# Side-chain replacements in a minibinder against a TNase-like protein

The target is a TNase-like domain-containing protein from Rhodobacterales.

Target sequence: MITAIASIILSVGIHVHDGDTIGRGPDRVRIWGIDAPELQEPGGKASRDHLRSLIVDQTLACTMIERDRYGRRVMRCTLPGGVDLACAMVAAGHAQDWPRYIGGAYSRC

Starting binder sequence: RTRTVTIPWSRSSSDRETRERFLELVRGASPDVRRAALADLDEQLEAARALIGPGERAEIRFTFAD

All structures and binding outcomes described here are computed predictions, not measurements.

## Round 1: A29M and F62M

Two binder residues become methionine: loop residue A29, which rests against target I2, and F62 in strand 2, which contacts target A6. The variant ranks far lower than the starting design, which remains the running best. It has no reliable placement on the target, so contacts cannot explain the drop.

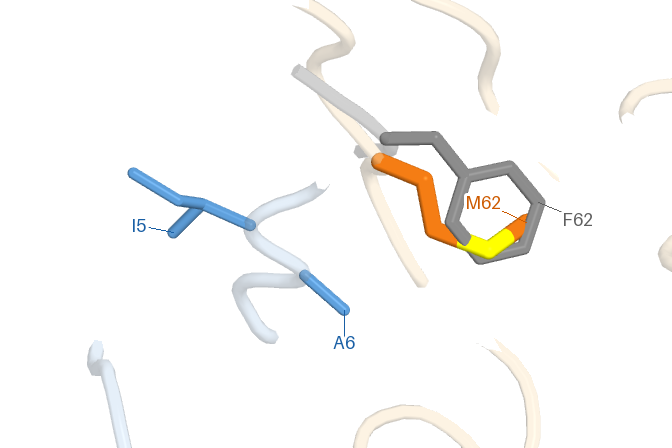
F62M beside target I5 and A6, with the old side chain gray, the new one orange and target residues blue. Throughout, dashed lines are the polar contacts of just the one model drawn; a bond that most other predictions lack is treated as absent in the text.

## Round 2: A50Y, R61F and A65W

Aromatic residues replace A50 in helix 2, which touches target D27, and R61 and A65 in strand 2, whose backbones pair with target S7 and T3. R61 also contacts target I9. Together they are predicted to weaken binding greatly, and are dropped. No dependable complex emerges, perhaps because the added bulk does not fit.

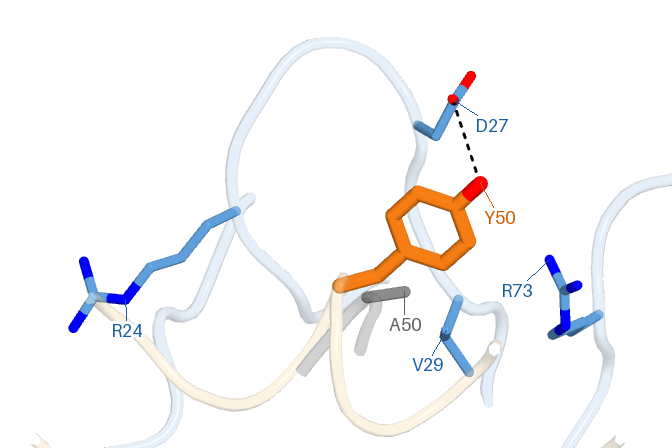
A50Y with target R24, D27, V29 and R73.

## Round 3: E46R and R61Q

E46 in helix 2 forms salt bridges with target R67 and R73, while R61 lies along target S7 and I9. With arginine and glutamine in their places, the design ranks lower than the start. Q61 preserves the strand contacts, but R46 puts a positive charge beside both target arginines, making repulsion the likelier cause.

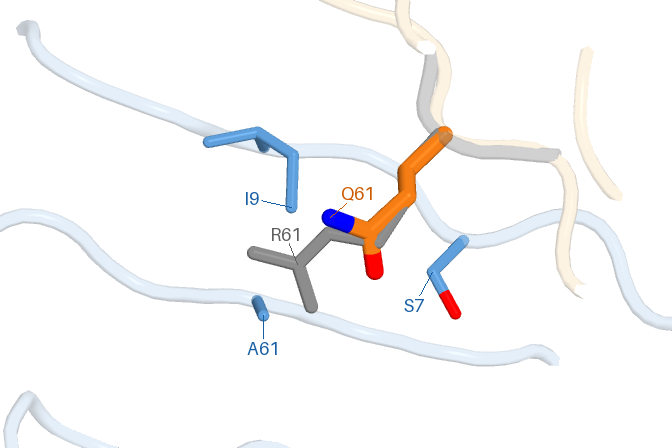
R61Q with target S7, I9 and A61.

## Round 4: E43F, A47G and F64Y

In helix 2, E43 pairs with the charge of target R67 and A47 contacts target M75; in strand 2, F64 meets target I2. Replacing all three is predicted to strengthen binding, and this variant becomes the running best.

F43 lies across target M64, I65 and E66, while G47 and Y64 only graze the target. Binder V33 gains contact with target I2, and E46 trades its salt bridge to target R73 for a backbone hydrogen bond. The ring's broad packing plausibly outweighs the lost charge pairs, though no replacement is tested alone.

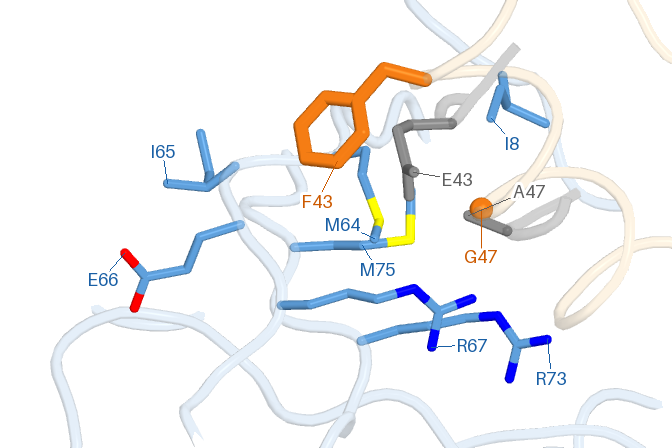
E43F and A47G with target I8, M64, I65, E66, R67, R73 and M75.

## Round 5: D40P and F43I

Both replacements fall in helix 2, where D40 skims target A4, I5 and A6, and F43 covers target M64 to E66. The result is a much poorer predicted binder than the running best. I43 holds no lasting contact, and P40 merely brushes target A4. Isoleucine probably lacks the ring's reach, and proline may distort the helix.

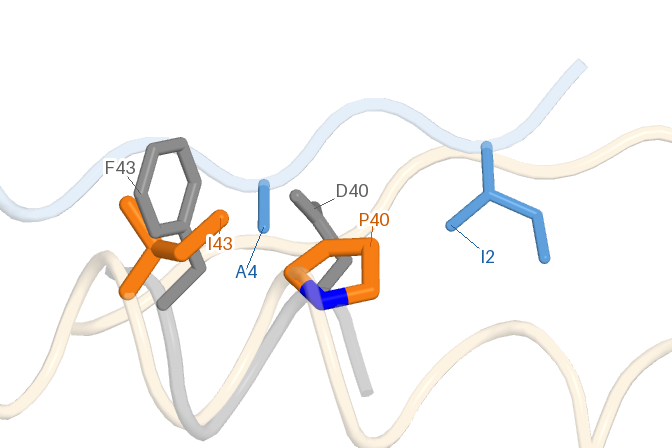
F43I and D40P with target I2 and A4, the old binder overlaid on the new pose.

## Round 6: F22L and D40L

Leucine replaces F22 in helix 1, now without a stable target contact, and D40, at the fringe of target A4 to A6. The design ranks higher and takes over as the running best.

L40 settles against target A4 and I5, while L22 stays out of the interface. Binder Q44 also gains target I8, and Y64 takes over from F62 at target A4. A nonpolar side chain likely suits this patch better than a carboxylate, although L22 could help indirectly.

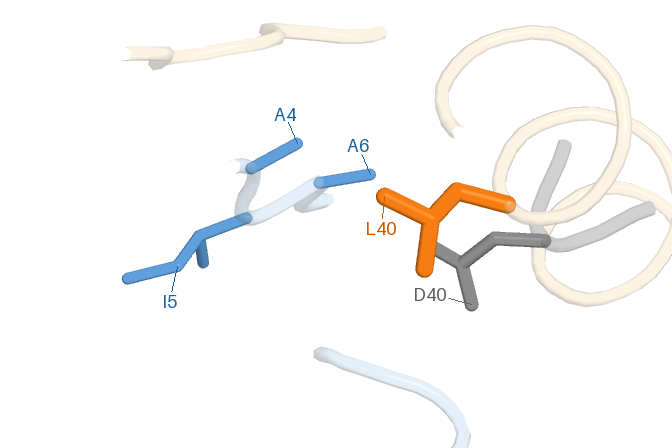
D40L with target A4, I5 and A6.

## Round 7: I52K, E56L and E59H

In the loop after helix 2, I52 contacts target L10, and E56 touches target V12 and forms a salt bridge with target R24. E59 in strand 2 pairs with target I9. Changing all three drops the design far below the running best. Its placement is uncertain; putting a charge beside target L10 and removing the salt bridge are both possible causes.

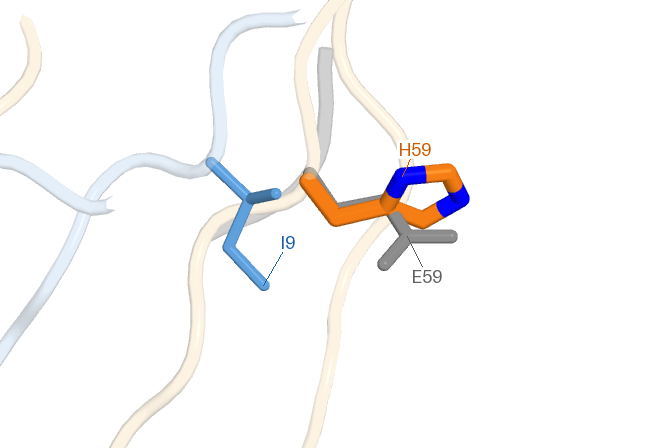
E59H with target I9.

## Round 8: F43E and F62I

F43, spread over target M64 to E66, returns to glutamate, and F62, against target A6, becomes isoleucine. Predicted binding weakens sharply, and the running best stands. I62 still touches target A6, but E43 keeps only target M64, and binder I52 loses target L10. This fits a preference for a ring at 43, though F62I may share the cost.

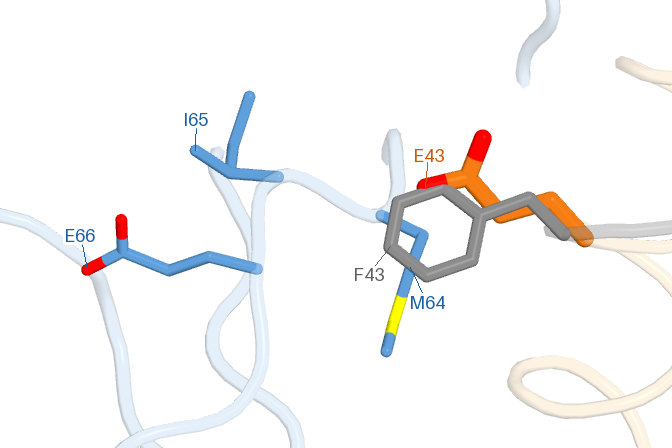
F43E with target M64, I65 and E66.

## Round 9: I52F and R61F

Phenylalanine replaces I52, next to target L10, and R61, which pairs with target S7 and leans on target I9. The variant ranks far lower and is set aside.

The binder shifts: F52 meets target S7 and I8, while the backbones of F61 and T63 pair with target I5 and T3, two residues out of the earlier register. Binder Q44 and A48 lose target I8. The new rings may favor a slipped arrangement that packs helix 2 less well.

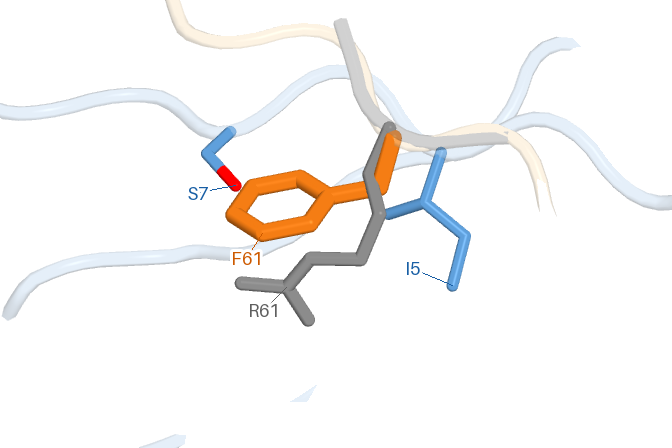
R61F with target I5 and S7, the old binder overlaid on the new pose.

## Round 10: Q44V, G47A and A65V

Q44 in helix 2 nestles among target A6, I8, T63 and M64 and hydrogen-bonds to the backbone of that methionine. Nearby G47 makes only faint contacts, and A65 pairs with target T3. The triple replacement is a far poorer predicted binder than the running best, with no trustworthy pose. Valine cannot supply glutamine's side-chain hydrogen bond, a plausible but untested explanation.

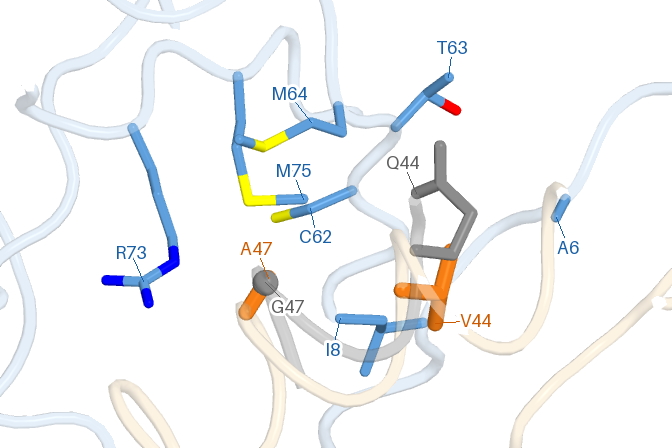
Q44V and G47A with target A6, I8, T63, M64 and M75.

## Round 11: E46K and A50E

E46, the salt-bridge partner of target R67, turns positive. A50, which touches target R73 and shares a backbone hydrogen bond with target R24, turns negative. The pair is predicted to weaken binding greatly and is not kept. The new contacts are unresolved, but lysine may repel the target's arginines, as arginine appears to in round 3.

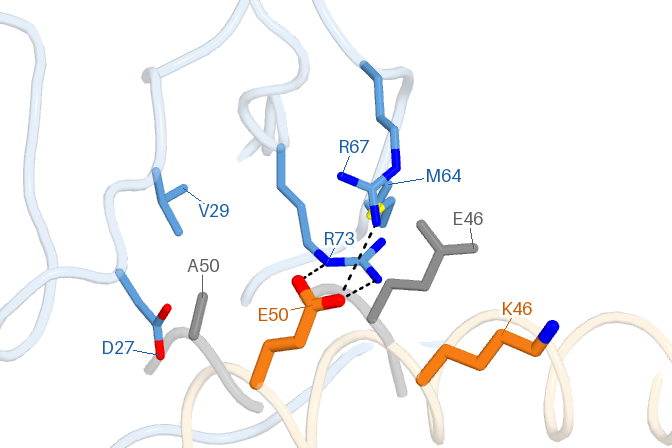
A50E and E46K with target D27, V29, M64, R67 and R73.

## Round 12: E46I, L51E and E59F

These replacements affect E46, beside target R67; L51 in helix 2, among target I22, V29, C62 and M75; and E59, along target I9. The design ranks far below the running best and finds no convincing pose. Burying a carboxylate in the nonpolar pocket is probably costly, as may be the loss of the E46 salt bridge.

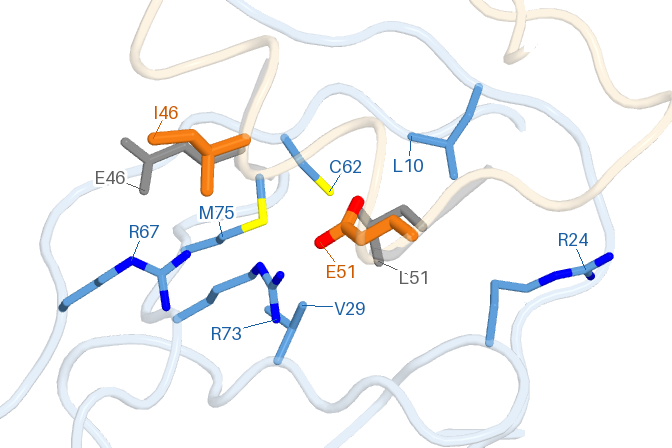
L51E and E46I with target L10, V29, C62, R67, R73 and M75, the variant overlaid on the earlier design's pose.

## Round 13: L40H and E56D

L40, against target A4 and I5, becomes histidine, and E56, which reaches target V12 and R24, shortens to aspartate. The variant ranks lower, leaving the running best unchanged. H40 contacts target A4 and A6, and D56 keeps target V12 but loses the salt bridge. Aspartate may be too short, and histidine too polar for its patch.

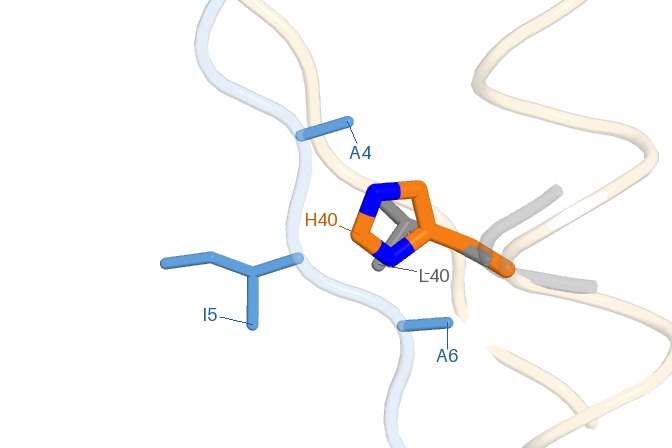
L40H with target A4, I5 and A6.

## Round 14: A37L and I52V

A37 in helix 2, with no consistent target contact, grows to leucine, and I52, against target L10, shrinks to valine. This is a better predicted binder and becomes the running best.

L37 and V52 only brush target A4 and R24, respectively, so their own contacts do not explain the gain. Binder A36 now meets target I2 and binder T63 rests on target I5, suggesting a subtle reseating.

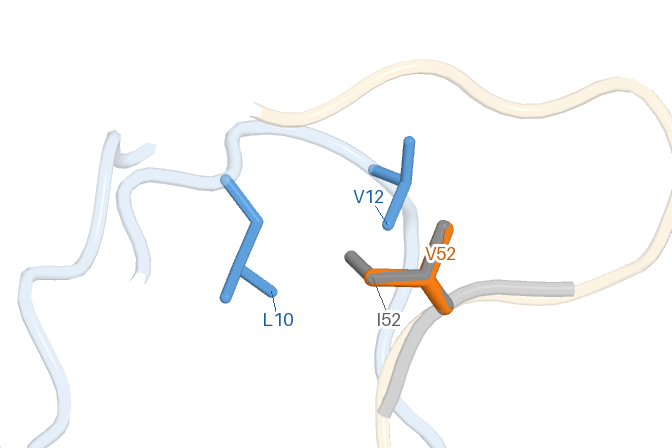
I52V with target L10 and V12.

## Round 15: A50W and E56Y

Large aromatics replace A50, close to target R24 and R73, and E56, which contacts target V12 and pairs with target R24. Predicted binding is much weaker, and neither is retained.

W50 reaches target D27, R28 and R73, and Y56 touches target V12 and G13. However, the salt bridge to target R24 disappears, F43 loses target E66, and binder T63 no longer packs against target I5. The bulk seems to disturb the existing fit.

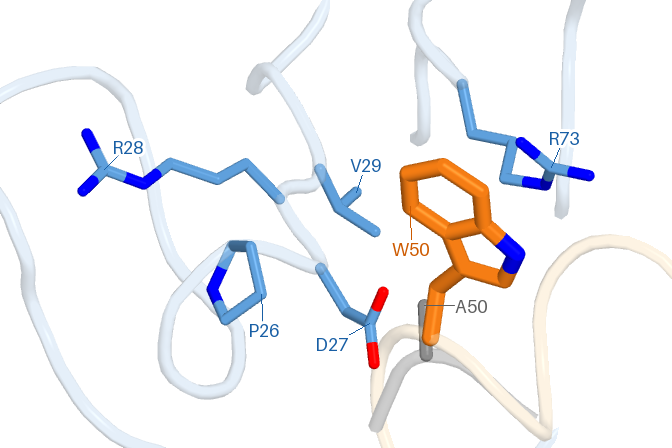
A50W with target P26, D27, R28, V29 and R73.

## Round 16: F43G and R61H

Glycine replaces F43, which spans target M64 to E66, and histidine replaces R61, alongside target S7 and I9. The design ranks far lower than the running best. H61 retains the strand contacts, whereas G43 hardly reaches target M64. Losing the ring is the likelier cause, and glycine may also loosen the helix.

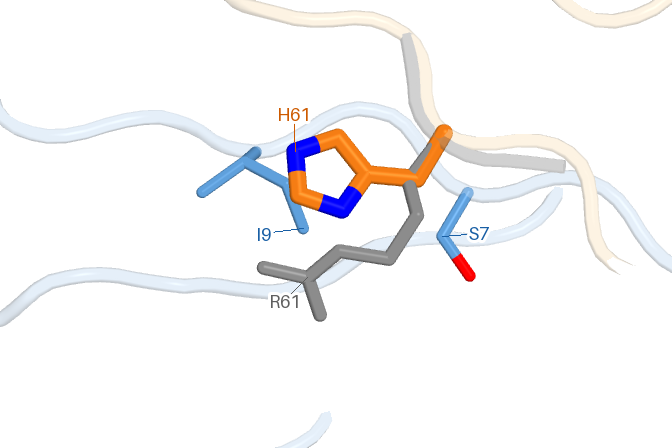
R61H with target S7 and I9.

## The final design and what the target wants

The overall best comes from round 14 and carries F22L, A37L, D40L, E43F, A47G, I52V and F64Y. It ranks far higher than the start, and its interface is predicted with confidence.

Final binder sequence: RTRTVTIPWSRSSSDRETRERLLELVRGASPDVRRALLALLDFQLEGARALVGPGERAEIRFTYAD

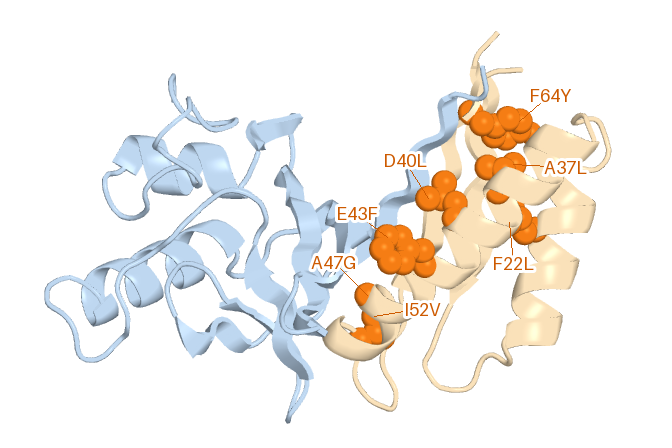
The final complex, with the target pale blue, the binder pale orange and side chains that differ from the start as orange spheres.

The predictions favor a binder strand whose positions 59, 61, 63 and 65 pair with the backbone of target I9, S7, I5 and T3, beside a closely fitting helix. On that helix they favor leucine at 40 against target A4 to A6, phenylalanine at 43 across target M64 to E66, glutamine at 44 bonding to the backbone of target M64, and leucine at 51 in the nonpolar pocket. Glutamates at 46 and 56 complement target R67 and R24, and positions 47 and 50 stay small.

The predictions argue against positive charge at 46, negative charge at 51, proline at 40, removing the ring at 43, and large aromatics at 50, 52 or 61. Because every round combines replacements, these preferences for individual positions remain inferences.